Biochemist: The target is the UPF0235 protein A2544_00525, from the bacterial candidate phyla, or possibly one domain of it: MKVFVKAKPNAKENKIIPPPLRLVPENEEWYTVSVKEPPIESRANEAITKLLAEHFKVSRSQVRLISGATSKRKVFEIRK

The starting binder is this antibody Fv: VH: QITLKESGPTLVKPTQTLTLTCTVSGFSLTDYEIHWIRQPPGKALEWLGVIGPKGKKGYNAAFMSRLTITKDNSKNQVVLTMNNMDPVDTATYYCARYPDRQIPFAYWGQGTLVTVSS VL: DIQMTQSPSSLSASVGDRVTITCKASQDILDWLAWYQQKPGKAPKLLIYDADTRATGVPDRFSGSGYGTDFTFTISSLQPEDIATYFCQQQMFVPVTFGQGTKLEIK

A model of the two together, with the target as the first chain:
């Protein structure tokens, strides 16, 4: 399944905030994922991967960044 | 080129029903949401409602009892119907496209001023 | 409904000045905040979304910041063409709500 993420690097704490209520149910659901790591691509992206794996109760190898490596708005794939 | 254009009456009497049409070009209504937003003279914008790609609708609760949004995908038209108009409903009415990935309203129609007066 | 309160309601500044406008949300909206420019008789133009991200084609003198409830919009060096009303918009809660606007004039 695809998970849409708005990243917040350099945060005070690591956390995941569930998507807001959608204006229309067809809209993509965007998680806000805060990480302490700086916005250096590999570090923040690795921390987000870890948090997503914990949140969805999967291994880190089941979570793959598929777009937005250098963007605030990212798409991950979770294989179950 | 992406365009949206509002059309309909510019003068409506109190208690009458307003019908506005948003005609779109450069994209398919099966792929994008269309929102209706109005602006009373000198006041803040007010969100009215939305119709989605699959035809699902959402309305601002403040207007829900008298507001209907419909569309015809083959005609590239979205229609706003608002019953029981009142002078306080005098505003410029806009349709706007909700772009990919929930970026807010980047594409707006030019707007149409609707005056509600006896 | 989420109230969006802007400050100031109007301001006057000289070309080259740094201009700052604030927007306060009545509840936490994370970074689901946008800034628009509107000139008389025209539709709003999107400048900033996600609190700090410039929309395509927007000059880099326009910037935004903030998270949660308190947001700031800045024009780093005011240009003559920047005469307009500026307003914020939240997108986290239904209904979408807008600030009342800040009318910017040039001395």

Where do they meet?

Structural biologist: The structures and binding outcomes here are all computed predictions, with no assay behind them. HC and LC mark the binder's heavy and light chains, each numbered sequentially. HC loops meet target P25, E26, N27, W30 and R73. Acidic LC residues pair with target K6, K72 and R73, while other LC side chains cover target K8, I17, P20, L23 and W30.

Biochemist: With that design as the baseline, what does HC G58A do?

Structural biologist: HC G58, in CDR-H2, has no consistent contact with the target. Even so, predicted affinity decreases sharply, and the mutant cannot be placed reliably. Contacts don't explain this; the site may need glycine's small size or backbone freedom.

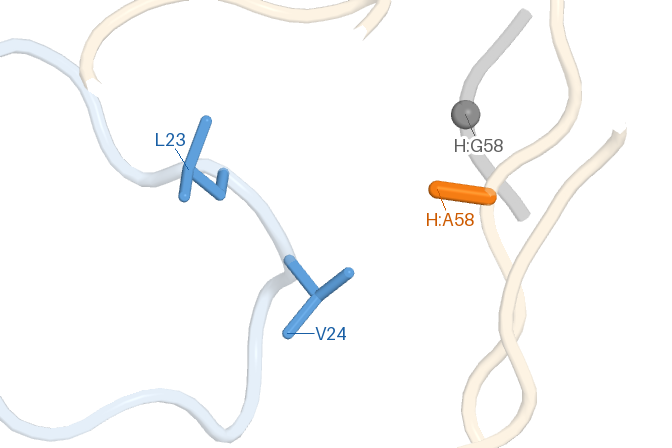
HC G58A near target L23 and V24, with the old side chain gray, the new one orange and target residues blue. Throughout, dashed lines are the polar contacts of just the one model drawn; only those that persist from model to model count as bonds in the text.

Biochemist: What about HC Q102N + LC W32R?

Structural biologist: HC Q102 in CDR-H3 rests against target W30, and LC W32 in CDR-L1 against target K6 and W30. The pair is predicted to be strongly deleterious, leaving no dependable pose. An arginine beside target K6 could be repelled, but either substitution may contribute.

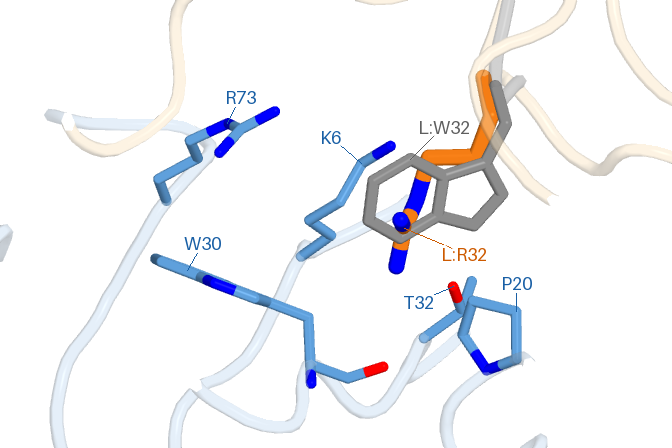
LC W32R laid onto the earlier pose, with target K6, P20 and W30.

Biochemist: And HC Q102M + LC D52Y?

Structural biologist: Besides the glutamine on target W30, this replaces a CDR-L2 aspartate that forms a salt bridge with target K72. Predicted affinity decreases, and the binding geometry is uncertain. Losing the charge pair is a plausible cause, though it isn't isolated.

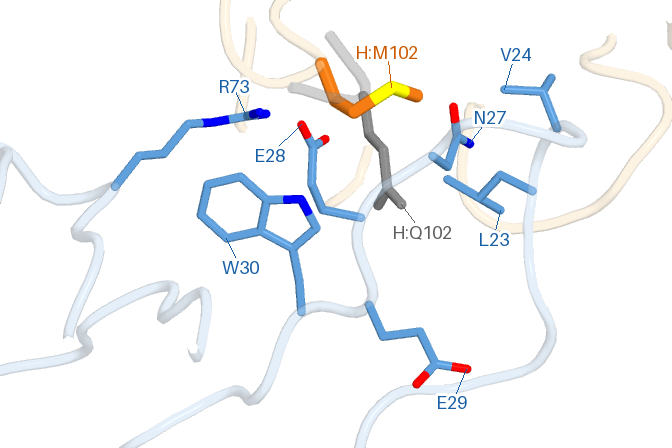
HC Q102M with target N27, E28, W30 and R73.

Biochemist: How does LC L30I fare?

Structural biologist: This CDR-L1 leucine lies against target I17. Its isomer is predicted to be deleterious. There is no trustworthy pose to inspect, but branching closer to the backbone may spoil the fit despite similar hydrophobicity.

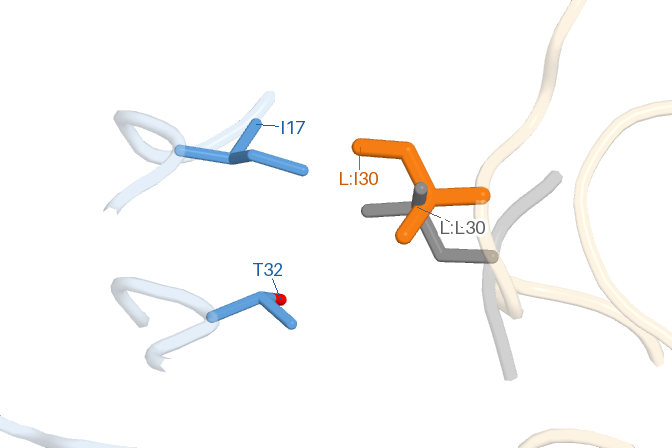
LC L30I beside target I17 and T32.

Biochemist: And the combination HC Y98H + LC L30I?

Structural biologist: HC Y98 in CDR-H3 only grazes target N27, while the leucine meets target I17. Predicted affinity decreases steeply, with no convincing placement. Since the drop exceeds that for LC L30I alone, the tyrosine may matter, perhaps by supporting its loop.

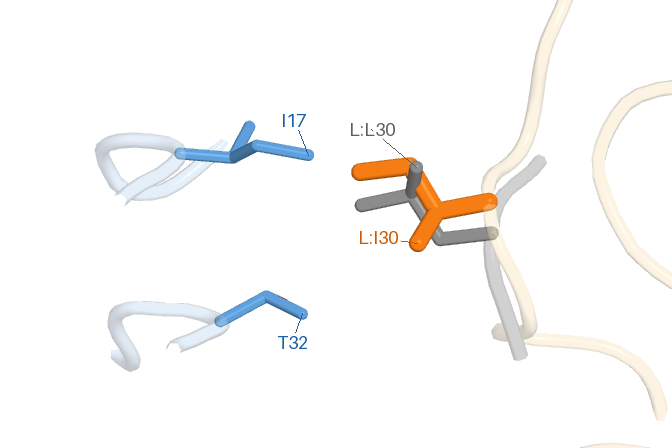
LC L30I in the double mutant, with target I17 and T32.

Biochemist: What happens with HC R101K?

Structural biologist: This CDR-H3 arginine has a backbone hydrogen bond with target R73. Lysine is predicted to be neutral, so the starting design remains the baseline. It only brushes target E28, W30 and R73, but HC K56 gains a backbone hydrogen bond with target E26, which may compensate.

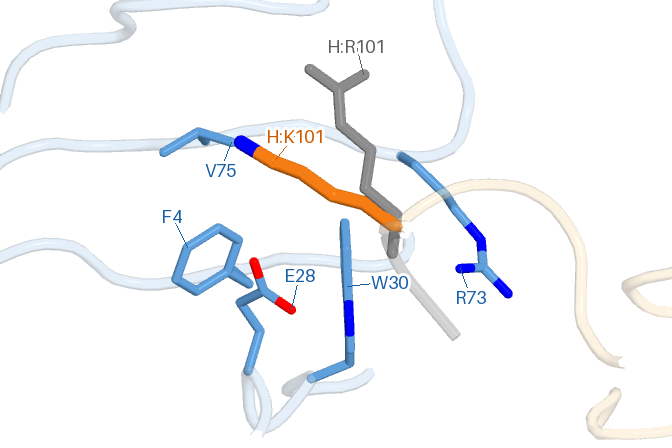
HC R101K among target E28, W30 and R73.

Biochemist: What about HC E33N + HC P53K?

Structural biologist: HC E33 in CDR-H1 hydrogen-bonds to target N27, and HC P53 in CDR-H2 leans on target E26. Predicted affinity increases, making this mutant the baseline. HC N33 keeps the bond to target N27, while HC K53 makes a backbone hydrogen bond with target E26 and a salt bridge with target E28. LC V94 also gains contact with target R22. Removing a negative charge and adding a positive one probably suits this acidic loop, though neither substitution can be credited alone.

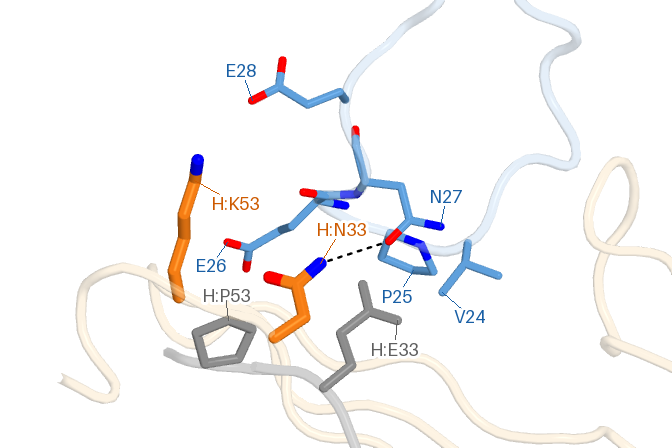
HC E33N + HC P53K facing target E26, N27 and E28.

Biochemist: How does LC W32S + LC T53D compare with that?

Structural biologist: The tryptophan covers target K6 and W30, whereas LC T53 in CDR-L2 hardly reaches target K72. Together the substitutions are predicted to be highly deleterious, and no clear pose emerges. Losing the aromatic surface seems the likelier cause, but the two effects aren't separated.

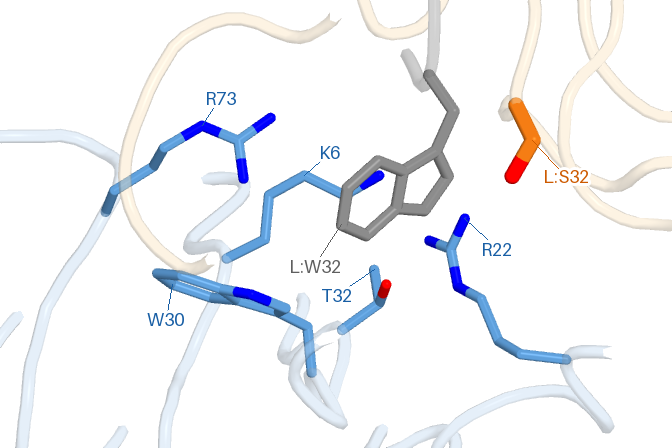
LC W32S with target K6, R22 and W30.

Biochemist: What does HC D100S do?

Structural biologist: This CDR-H3 aspartate presses against target E28, close to a like charge. The substitution is predicted to be neutral and isn't kept. Serine just skims target W30, and LC V94 loses its packing with target R22. Relief of repulsion may be offset by lost contact.

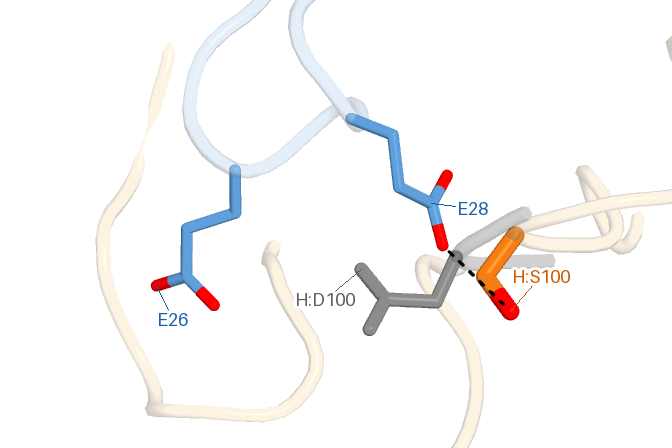
HC D100S near target E26 and E28.

Biochemist: And LC F93W?

Structural biologist: The phenylalanine, in CDR-L3, sits against target R22. Predicted affinity is essentially unchanged, and the baseline stands. Tryptophan finds no lasting target contact, while HC D100 loses both its packing and its charge conflict with target E28. These changes may cancel, or the ring's contact may matter little.

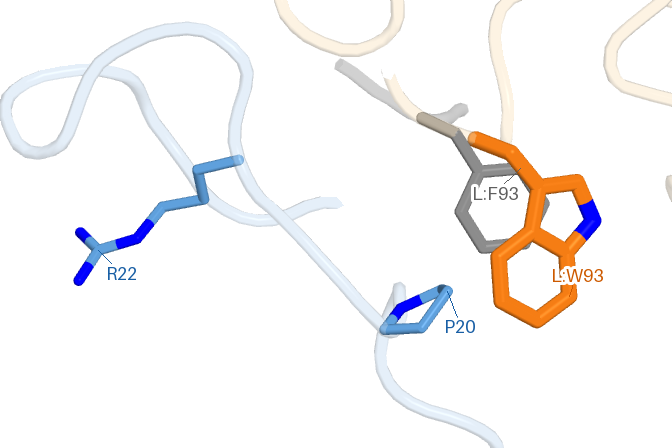
LC F93W beside target P20 and R22.

Biochemist: What about LC W32Y?

Structural biologist: Here the tryptophan on target K6 and W30 changes alone. Predicted affinity decreases greatly, and the complex has no reliable arrangement. Aromatic character alone seems insufficient. The broad indole ring is probably needed, which also fits the mutants carrying arginine or serine here.

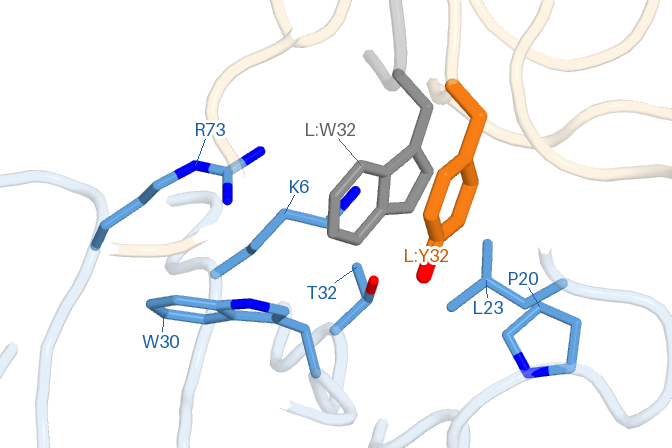
LC W32Y with target K6, P20 and W30.

Biochemist: How does LC V94N turn out?

Structural biologist: This CDR-L3 valine touches target R22, L23 and V24, with a backbone-to-backbone hydrogen bond to that arginine. Asparagine is predicted to be beneficial and joins the baseline. Its own contact narrows to target L23, but HC W47 and HC V50 now also meet that leucine, and HC K53 settles against target E26. The gain may therefore come from better seating of the heavy chain.

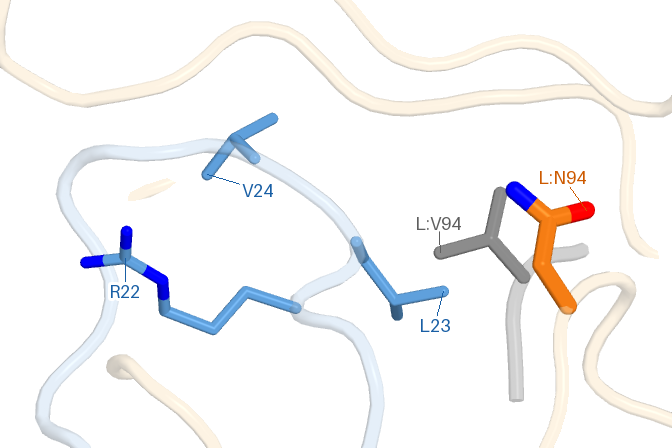
LC V94N alongside target R22, L23 and V24.

Biochemist: What happens with LC D31W?

Structural biologist: LC D31, in CDR-L1, forms salt bridges with target K6 and K72. Tryptophan is predicted to be severely deleterious, with no well-defined pose. It cannot balance those lysines, and its bulk may also crowd them.

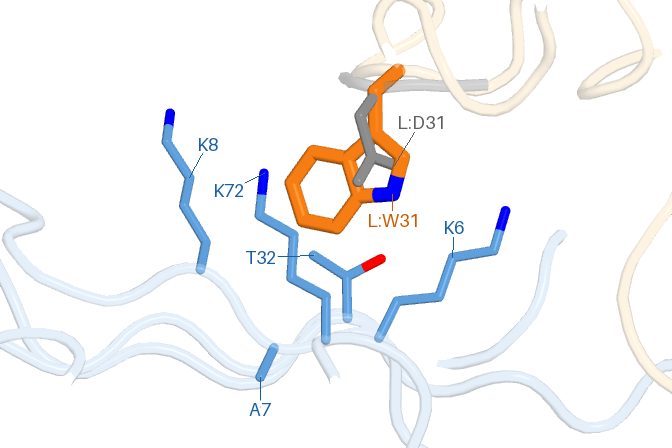
LC D31W near target K6, K8 and K72.

Biochemist: And LC D31I?

Structural biologist: It replaces the same lysine-bridging aspartate, and predicted affinity again decreases sharply. The binder shifts, putting the isoleucine on target I17. LC W32 leaves target K6 and W30 for target I17, P19 and a hydrogen bond to the backbone of target P18, while HC K53 comes off target E26. With two differently shaped replacements faring badly, the missing negative charge is the likely common cause.

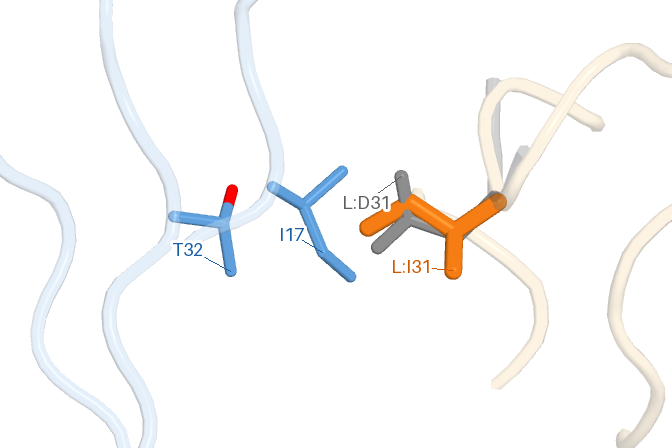
LC D31I with target I17 and T32, the old binder laid onto the new pose.

Biochemist: What about HC N33E + HC Q102N?

Structural biologist: HC N33 hydrogen-bonds to target N27; HC Q102 contacts target W30 and has a backbone hydrogen bond with target R73. The mutant is predicted to be strongly deleterious. HC N102 retains those contacts and adds a hydrogen bond to the backbone of target E28, but HC E33 scarcely reaches target V24 and N27. HC V50 loses target L23, and HC K53 loses target E26. Restoring an acid beside the acidic loop may be responsible, although HC Q102N also appears in an earlier deleterious pair.

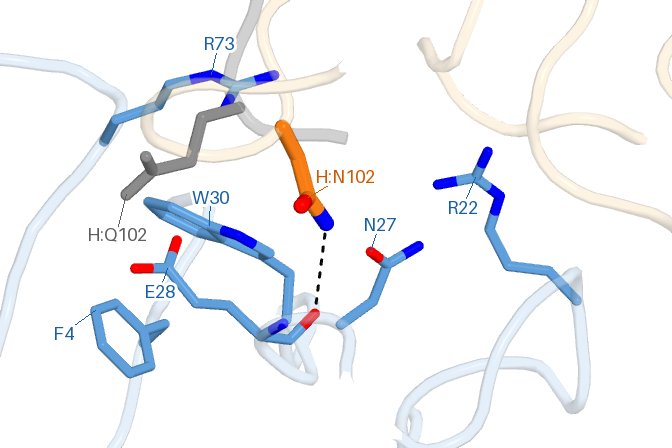
HC Q102N among target N27, E28, W30 and R73.

Biochemist: And HC N33W + HC K53Y?

Structural biologist: The asparagine bonds to target N27, and the lysine lies along target E26. Predicted affinity decreases by a wide margin. In a shifted pose, HC W33 meets target P25 and E26, while HC Y53 has no stable partner. HC H35 hydrogen-bonds to target E26, HC K56 pairs with target E28, and HC V50 reaches target P25. However, HC W47 and HC V50 release target L23, and the latter also leaves target V24. The bulky rings may displace the loop, costing more than the new contacts repay.

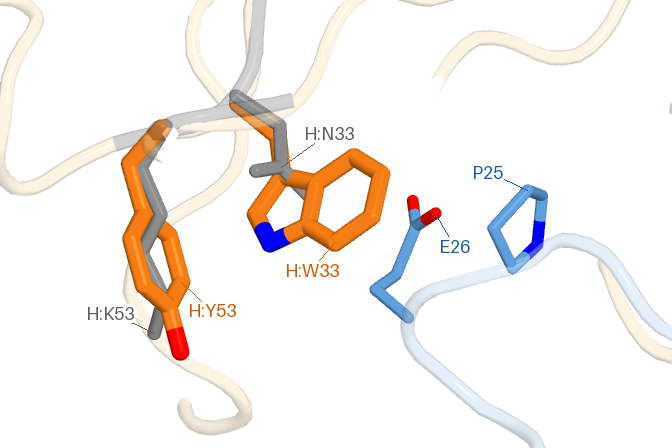
HC N33W + HC K53Y with target P25 and E26, the old binder laid onto the new pose.

Biochemist: What does HC K56N do?

Structural biologist: This CDR-H2 lysine rests on target P25 and E26, with a backbone hydrogen bond to the latter. Predicted affinity increases, and the substitution is kept. Asparagine preserves those contacts, reaches target V24 and adds a hydrogen bond to target E26. HC V50 loses target L23 and V24, and LC V96 loses target L23, but the shorter amide's close polar fit seems to outweigh that.

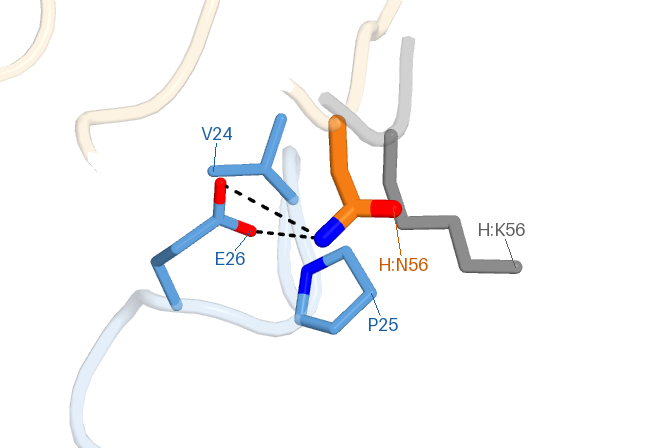
HC K56N against target V24, P25 and E26.

Biochemist: Which design is best overall?

Structural biologist: The one carrying HC E33N + HC P53K + HC K56N + LC V94N. Its predicted affinity is far above the start's, with moderate confidence in the modelled interface. Its sequence is: VH: QITLKESGPTLVKPTQTLTLTCTVSGFSLTDYNIHWIRQPPGKALEWLGVIGKKGNKGYNAAFMSRLTITKDNSKNQVVLTMNNMDPVDTATYYCARYPDRQIPFAYWGQGTLVTVSS VL: DIQMTQSPSSLSASVGDRVTITCKASQDILDWLAWYQQKPGKAPKLLIYDADTRATGVPDRFSGSGYGTDFTFTISSLQPEDIATYFCQQQMFNPVTFGQGTKLEIK

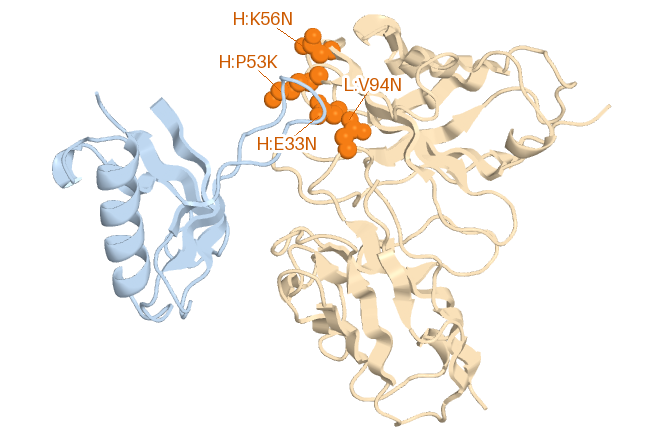
The whole final complex, with the target pale blue, the binder pale orange and side chains that differ from the start as orange spheres.

Biochemist: So what does this target want from a binder?

Structural biologist: The predictions favor acids at LC 31, 50 and 52 facing target K6, K72 and R73, with the clearest evidence for LC D31. Beside them, they favor tryptophan at LC 32 across target K6, P20 and W30, and leucine at LC 30 on target I17.

Along the target loop from V24 to E28, they favor asparagine at HC 33 together with lysine at HC 53, and asparagine at HC 56. Asparagine is also preferred at LC 94, where it joins HC W47 against target L23. HC 100, HC 101 and LC 93 each tolerate the one alternative tried.

The predictions argue against shrinking LC W32, making LC 31 hydrophobic, or assuming that small changes such as LC L30I and HC G58A are harmless. Large aromatics at HC 33 and 53 and replacements of HC Q102 also look unfavorable, though that evidence comes only from double mutants.